The target was the Thermococcus UPF0235 protein GQS_01780.

Target sequence: MSAKFLKETKDGTLLLVYVQPKAKKNEIEGIDEWRGRLKVKIKAPPVEGKANKELVKFLSKLLGAEVELVRGETSREKDLLVRGLRVEEVKEKLEGTLLRT

Starting minibinder sequence: SRDERNMAILREIAVELTRKLPYDASDEETKEAARELVRRAKGKGISSRLIVDLLDEVYRNGDRDFAIALSKVSIEELPGRYRRRIERVLRLAQ

Computed backbone of the complex, before any changes:
Amino acid sequence: MSAKFLKETKDGTLLLVYVQPKAKKNEIEGIDEWRGRLKVKIKAPPVEGKANKELVKFLSKLLGAEVELVRGETSREKDLLVRGLRVEEVKEKLEGTLLRT
Amino acid sequence: SRDERNMAILREIAVELTRKLPYDASDEETKEAARELVRRAKGKGISSRLIVDLLDEVYRNGDRDFAIALSKVSIEELPGRYRRRIERVLRLAQ
């Protein structure tokens, strides 16, 4: 899979997402090829702090790693640090979610 | 081709304008971004047909709230011959 939405860093992997508001459930929807970002739907009220919290919680559980929002607090384009995982490890954890049967 | 170049320009404008929208953007703020897209496209001489083609791509890309806004703006601002196409996208996005 193309990994434009994943970048190596000293502290782990930078995960680039595009968050769609007003979702009925938390889910990874796929890759936004226009933006080079992972599309993520978050079930949260349209209050930015709550959406950020829910996003971080959702991704932390999915990846089994500490996740920190580092850019895009008020934006739909968000950059998150996945601590302690290399890009390939993040790819492997996302692969089942991104590959639909 | 010139159409492919113009579509790439339209996509870049759409990404730029939606990037500037806050997570909790109102329907009116989203429509203002859509109006700006149409204004810039017309200013560059890009045809209305390609704007409607972009609308199809916005919907397929999953940008539902921007697809709704761009549909409503396009009904107001583009030739009537595209209205059925635009209205189909609006129905699907809502």
């Amino acid at each position: 899979m193309s990994a434009k939405f994943l970048k190596e860093t000293k502290d782990g992997t930078l995960l680039l997402v595009y968050v769609q508001p007003k979702a009925k459930k938390n889910e990874i929807e796929g890759i936004d090829e226009w933006r080079g970002r992972l599309k993520v739907k978050i079930k949260a009220p349209p209050v930015e702090g709550k959406a950020n919290k829910e996003l971080v919680k959702f991704l932390s559980k999915l990846l089994g790693a500490e996740v920190e929002l580092v850019r895009g607090e008020t934006s739909r384009e968000k950059d998150l640090l996945v601590r302690g995982l290399r890009v390939e490890e993040v790819k492997e954890k996302l692969e089942g979610t991104l590959l639909r049967t | 081709s010139r159409d492919e170049r113009n579509m790439a320009i339209l996509r870049e404008i759409a990404v730029e304008l939606t990037r500037k929208l806050p997570y909790d953007a109102s329907d009116e703020e989203t429509k203002e971004a859509a109006r700006e897209l149409v204004r810039r496209a017309k200013g560059k001489g890009i045809s209305s047909r390609l704007i409607v083609d972009l609308l199809d791509e916005v919907y397929r890309n999953g940008d539902r709230d921007f697809a709704i806004a761009l549909s409503k703006v396009s009904i107001e601002e583009l030739p009537g011959r595209y209205r059925r196409r635009i209205e189909r996208v609006l129905r699907l996005a809502q």

Nothing was measured in a laboratory: all structures and outcomes were computed predictions.

## Step 1: Arg60→Lys

Binder Arg60, in helix 3, had no stable contact with the target. Swapping it for lysine was expected to make little difference, so the starting design remained the reference, the best design so far. Lys60 only grazed target Lys39, and keeping the same charge probably disturbed little.

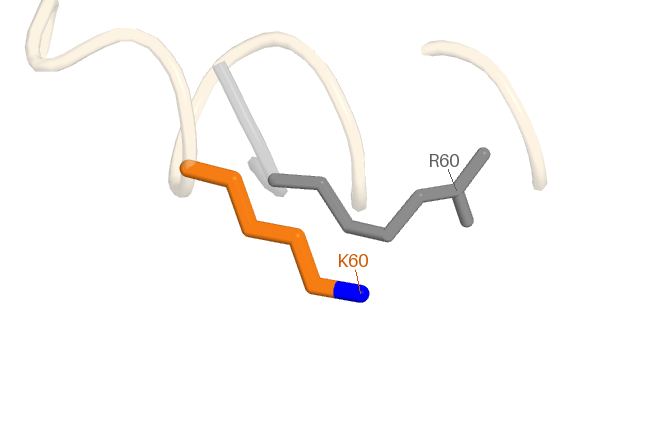
Arg60→Lys, with the old side chain gray and the new one orange; target residues, blue in close-ups, are too distant to appear here. Dashes in these pictures mark polar contacts in a single prediction; the description keeps to bonds found in a majority of the models.

## Step 2: Glu57→Met

Glu57, in binder helix 3, rested against target Trp34. With methionine there, expected binding was about the same, and the swap was not kept. Met57 also lay against Trp34, suggesting that this contact did not depend on charge.

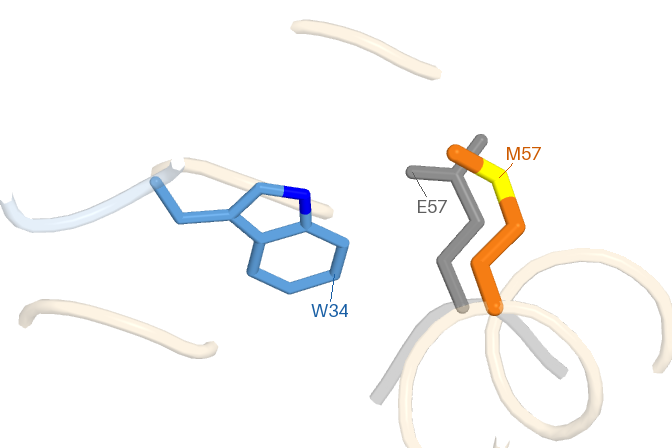
Glu57→Met beside target Trp34.

## Step 3: Leu21→Phe and Asp65→Ser

Binder loop residue Leu21 made no lasting contact, whereas Asp65, in helix 4, formed a salt bridge with target Arg76. Together the swaps were expected to hurt badly, and both were dropped. The variant could not be placed reliably on the target. Losing the salt bridge was a plausible cause, though the bulkier Phe21 could have contributed.

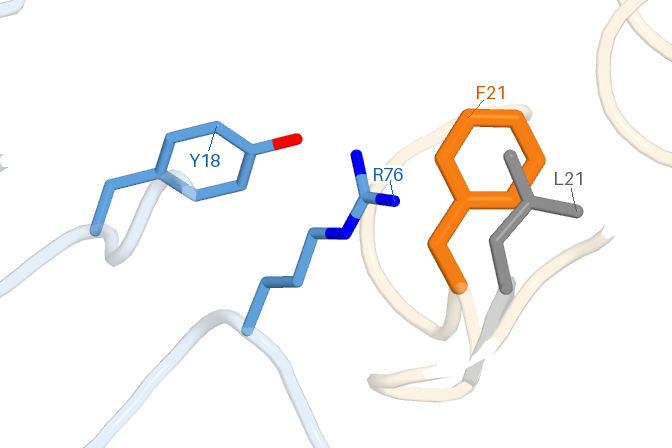
Leu21→Phe with target Tyr18 and Arg76.

## Step 4: Ala14→Arg and Asp65→Ala

Ala14, in binder helix 1, brushed target Trp34 and Arg35, while Asp65 paired with target Arg76. This variant was expected to be a far weaker binder and was discarded. Its placement was uncertain. Removing the acid, adding a positive charge near Arg35, or both may have been responsible.

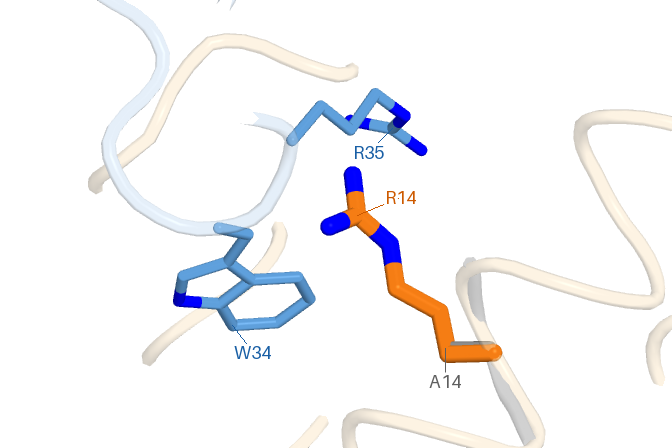
Ala14→Arg, overlaid on the reference pose, with target Trp34 and Arg35.

## Step 5: Arg19→Met and Ala25→Tyr

Binder Arg19, in helix 1, lay against target Glu77 in a salt bridge, and loop residue Ala25 skimmed target Arg76. The pair of swaps was expected to hurt greatly, leaving the reference unchanged. No dependable binding arrangement emerged, so the lost charge could not be separated from the added bulk.

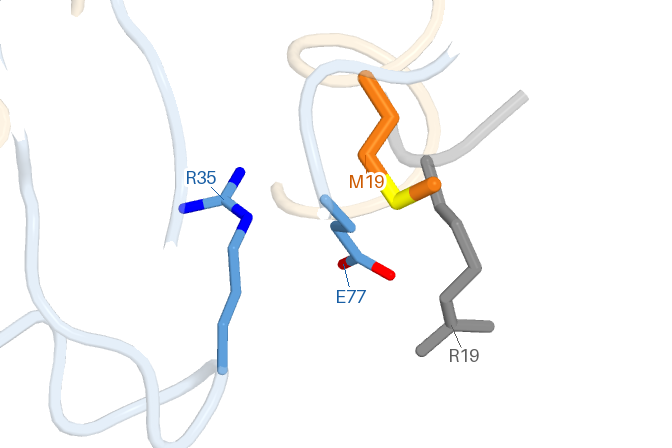
Arg19→Met with target Arg35 and Glu77.

## Step 6: Tyr23→Val and Val58→Asp

Binder loop residue Tyr23 nestled among target Val19, Pro21, Pro46, Ala51 and Arg76, its backbone hydrogen-bonded to that of target Thr74. Val58, in binder helix 3, touched target Trp34. A weaker binder was expected, and neither swap was kept. The new contacts could not be modelled reliably, but shrinking the tyrosine and putting a charge against tryptophan could each have cost nonpolar packing.

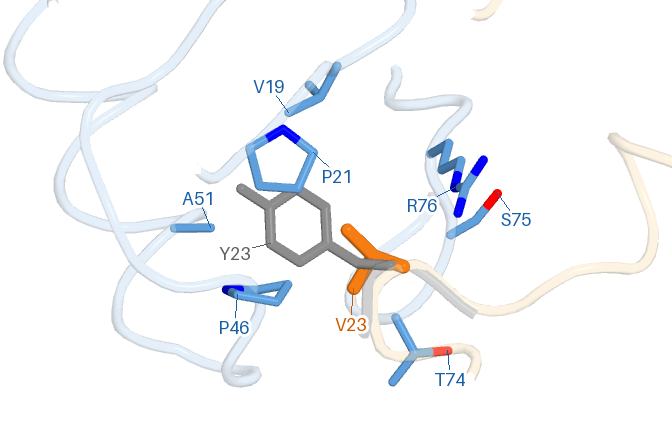
Tyr23→Val among target residues including Val19, Pro21, Pro46, Thr74 and Arg76.

## Step 7: Leu54→Phe

Leu54, in binder helix 3, was among the side chains surrounding target Trp34. Phenylalanine was expected to help, and this variant became the reference. Phe54 kept the contact, and its aromatic ring probably offered the indole a broader surface. Binder Asp63 also no longer sat close to the like-charged target Asp32.

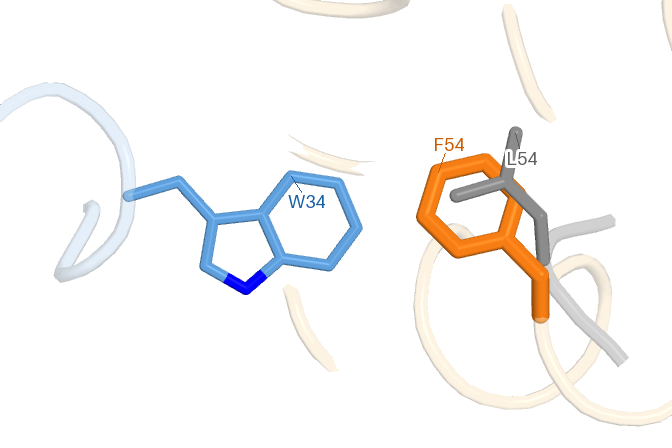
Leu54→Phe beside target Trp34.

## Step 8: Gly62→Met

Gly62, in the binder loop after helix 3, hydrogen-bonded through its backbone to target Gln20. The swap was expected to hurt and was set aside. Met62 reached target Trp34 instead, while binder Asn61 lost its backbone bond to target Lys39 and binder Asp63 switched its salt bridge from target Arg35 to Arg76. Adding a side chain appeared to rearrange the loop.

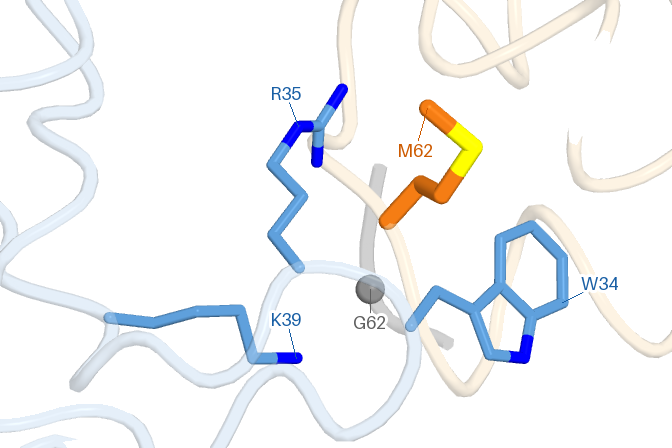
Gly62→Met with target Trp34, Arg35 and Lys39.

## Step 9: Arg19→Met

Binder Arg19, the salt-bridge partner of target Glu77, was now swapped alone. The result was expected to be a weaker binder, so arginine stayed. Met19 still touched Glu77 but could not pair with its carboxylate, which suggested that the charge mattered beyond simple packing.

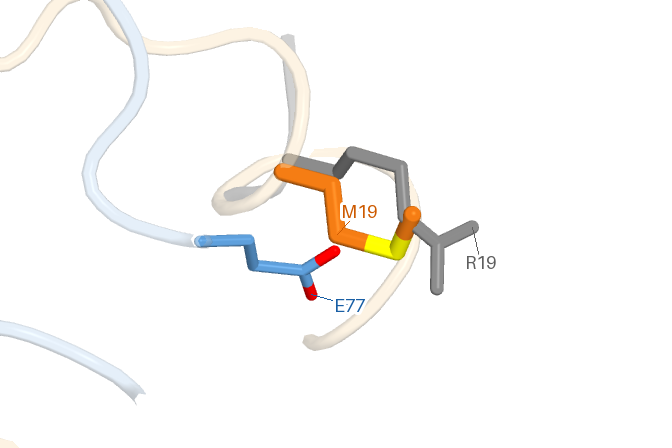
Arg19→Met beside target Glu77.

## Step 10: Asp24→Asn and Ile46→Val

Both swaps fell in binder loops: Asp24 leaned on target Pro46, and Ile46 had no consistent target partner. Together they were expected to help, and both entered the reference. Asn24 stayed on Pro46, and Val46 remained unengaged, so the contacts did not explain the gain. Relief of repulsion was one possibility, since Asp24 had been near target Glu48 in the starting design, but neither swap was tested alone.

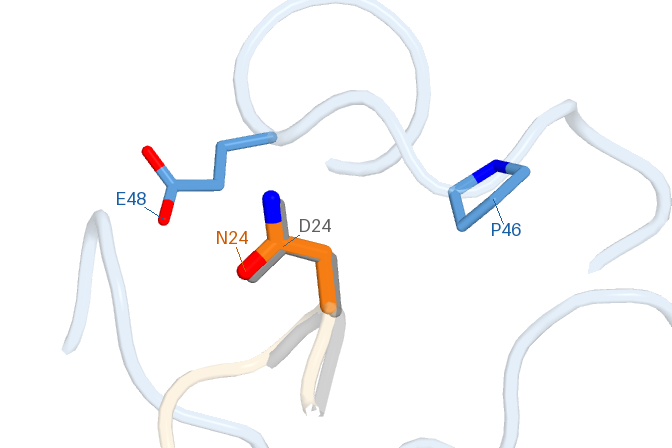
Asp24→Asn with target Pro46 and Glu48.

## Step 11: Asp65→Tyr

This swap replaced only the binder's helix 4 acid, which paired with target Arg76. A much weaker binder was expected, and Asp65 was retained. Tyr65 lay against target Gln20 and hydrogen-bonded to the backbone of target Pro21, but the salt bridge was gone, as was the backbone bond from binder Tyr23 to target Thr74. As in steps 3 and 4, the acid seemed to be an anchor.

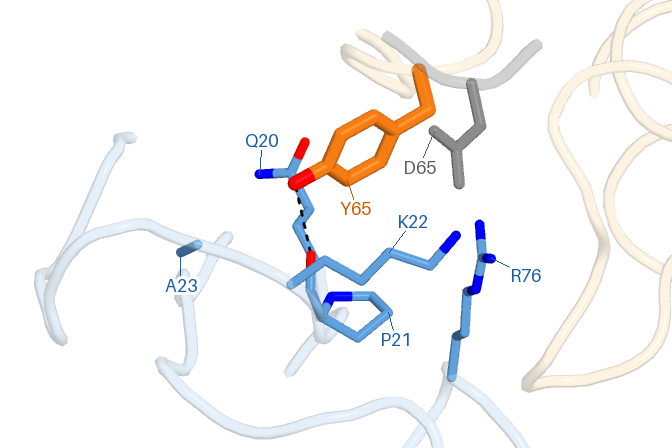
Asp65→Tyr with target Gln20, Pro21, Lys22, Ala23 and Arg76.

## Step 12: Val46→Ile and Asp63→Asn

Binder Val46, which made no regular contact, reverted to isoleucine, and loop residue Asp63, salt-bridged to target Arg35, became a neutral amide. The combination was expected to hurt and was not adopted. Asn63 only brushed target Tyr18, Gln20 and Arg35, while Ile46 gained no partner. The lost salt bridge was the likelier cause, although the reversion could not be excluded.

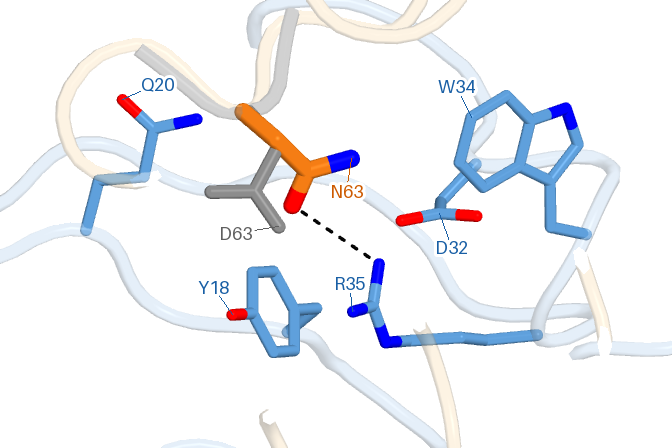
Asp63→Asn with target Tyr18, Gln20, Asp32, Trp34 and Arg35.

## Step 13: Val58→Phe and Gly62→Asp

Binder Val58 sat against target Trp34, and the backbone of Gly62 bonded to target Gln20. These swaps were expected to hurt severely, and the reference stood. Phe58 still met Trp34, but Asp62 held no stable contact, and binder Arg64 came near the like-charged target Lys41. Crowding at position 58, loss of glycine's flexibility, or both may have shifted the binder.

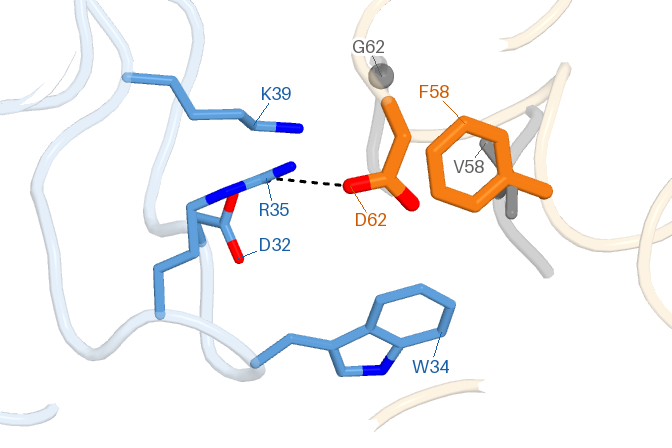
Val58→Phe and Gly62→Asp with target Asp32, Trp34, Arg35 and Lys39.

## Step 14: Tyr23→Ala

In the current reference, binder Tyr23 touched target Glu48, Ser75 and Lys78 as well as its partners from step 6. Trimming it to alanine was expected to give a weaker binder, so tyrosine stayed. Ala23 kept only the backbone bond to target Thr74, implying that the side chain's contacts mattered too.

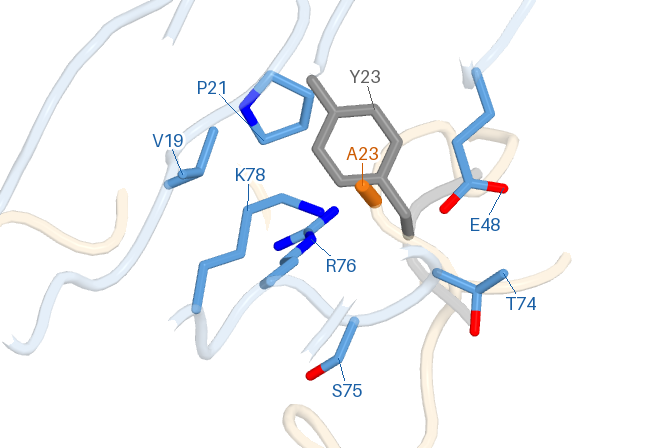
Tyr23→Ala among target residues including Val19, Pro21, Thr74, Arg76 and Lys78.

## Step 15: Val58→Tyr and Asp65→Ala

Binder Val58 contacted target Trp34, and Asp65 bridged to target Arg76. Far weaker binding was expected from swapping both, and the variant was abandoned. It had no trustworthy placement. The outcome matched the other losses of Asp65, though a large ring at position 58 may have added to it.

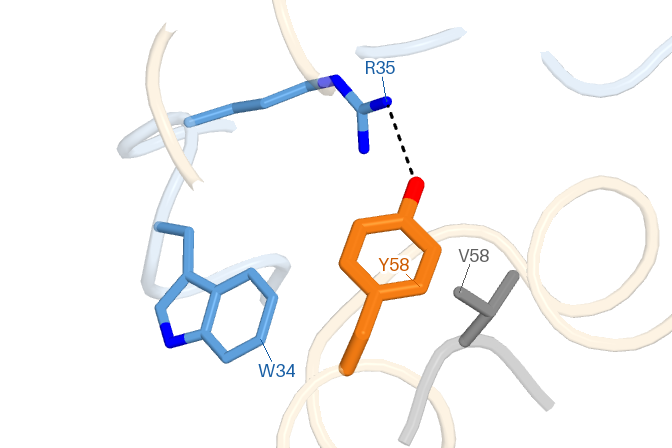
Val58→Tyr with target Trp34 and Arg35.

## Step 16: Tyr23→Glu

An acid replaced binder Tyr23 and its broad contact around target Val19, Pro21 and Ala51. The swap was expected neither to help nor to hurt appreciably, and it was not carried forward. Glu23 kept the backbone bond to target Thr74, lay against target Pro46, Thr74 and Arg76, and formed a salt bridge with target Lys78. That charge pair, unavailable to alanine or valine, may have offset the missing ring.

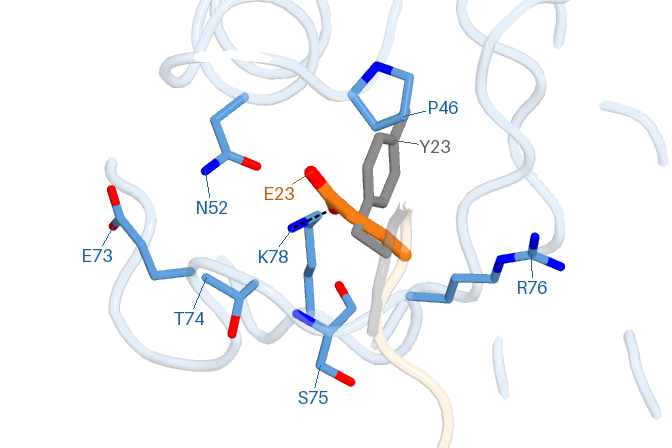
Tyr23→Glu among target residues including Pro46, Thr74, Arg76 and Lys78.

## Step 17: Ala14→Val

Ala14, in binder helix 1, made only glancing contact with target Arg35. The valine variant was expected to be a stronger binder and became the reference. Val14 lightly touched both Trp34 and Arg35 of the target. A modestly larger nonpolar group may have filled spare room, although such faint contacts explained little.

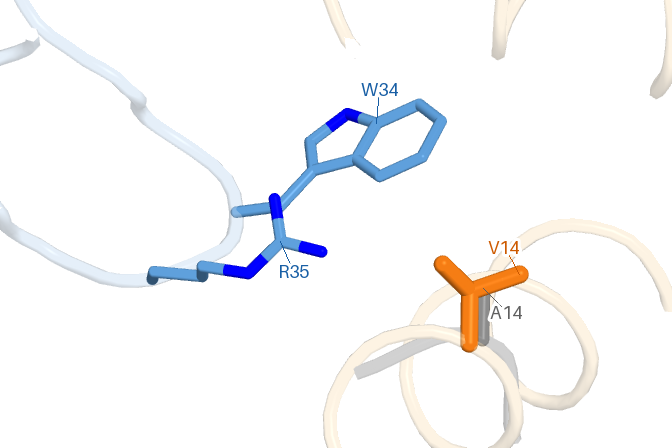
Ala14→Val with target Trp34 and Arg35.

## Step 18: Thr30→Val and Arg60→Lys

Neither Thr30, in binder helix 2, nor Arg60 consistently touched the target. The swaps were together expected to help, and both were kept. Val30 grazed target Arg76, and Lys60 remained unengaged. Arg76 exchanged its contacts with binder Tyr23 for packing with binder Leu21 and a bond to the backbone of binder Pro22, while binder Val14 settled against target Trp34. Because Arg60→Lys alone had been neutral in step 1, Val30 was the likelier contributor, though that comparison used an earlier reference.

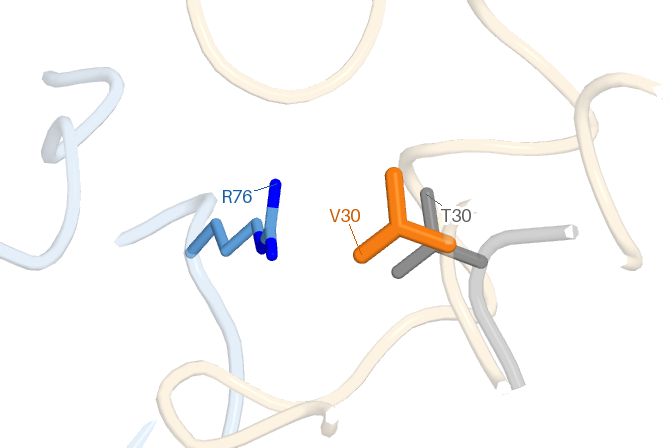
Thr30→Val beside target Arg76.

## The resulting design

The step 18 design was the best overall and was expected to be a far stronger binder than the start. It carried Ala14→Val, Asp24→Asn, Thr30→Val, Ile46→Val, Leu54→Phe and Arg60→Lys.

Final sequence: SRDERNMAILREIVVELTRKLPYNASDEEVKEAARELVRRAKGKGVSSRLIVDFLDEVYKNGDRDFAIALSKVSIEELPGRYRRRIERVLRLAQ

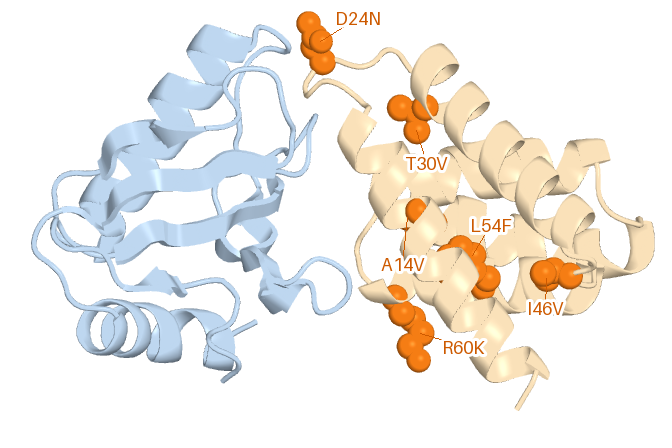
The final complex, with the target pale blue, the binder pale orange and side chains that differ from the start as orange spheres.

## What the predictions favored

The predictions favored a largely nonpolar cradle for target Trp34, formed by binder positions 11, 14, 15, 54, 57, 58 and 61. Phenylalanine suited position 54 and valine position 14, while 57 accepted glutamate or methionine. Variants with arginine at 14, or an acid or aromatic ring at 58, fared poorly, though always alongside another swap.

Around that cradle, they favored complementary charges: binder Asp65 for target Arg76, Arg19 for target Glu77, and probably Asp63 for target Arg35. Binder position 23 needed a side chain that engaged the target, through tyrosine's packing or glutamate's salt bridge, and a neutral residue may have been preferable at 24. They argued against shrinking Tyr23 to a small side chain, replacing Gly62 and, above all, removing the acid at position 65.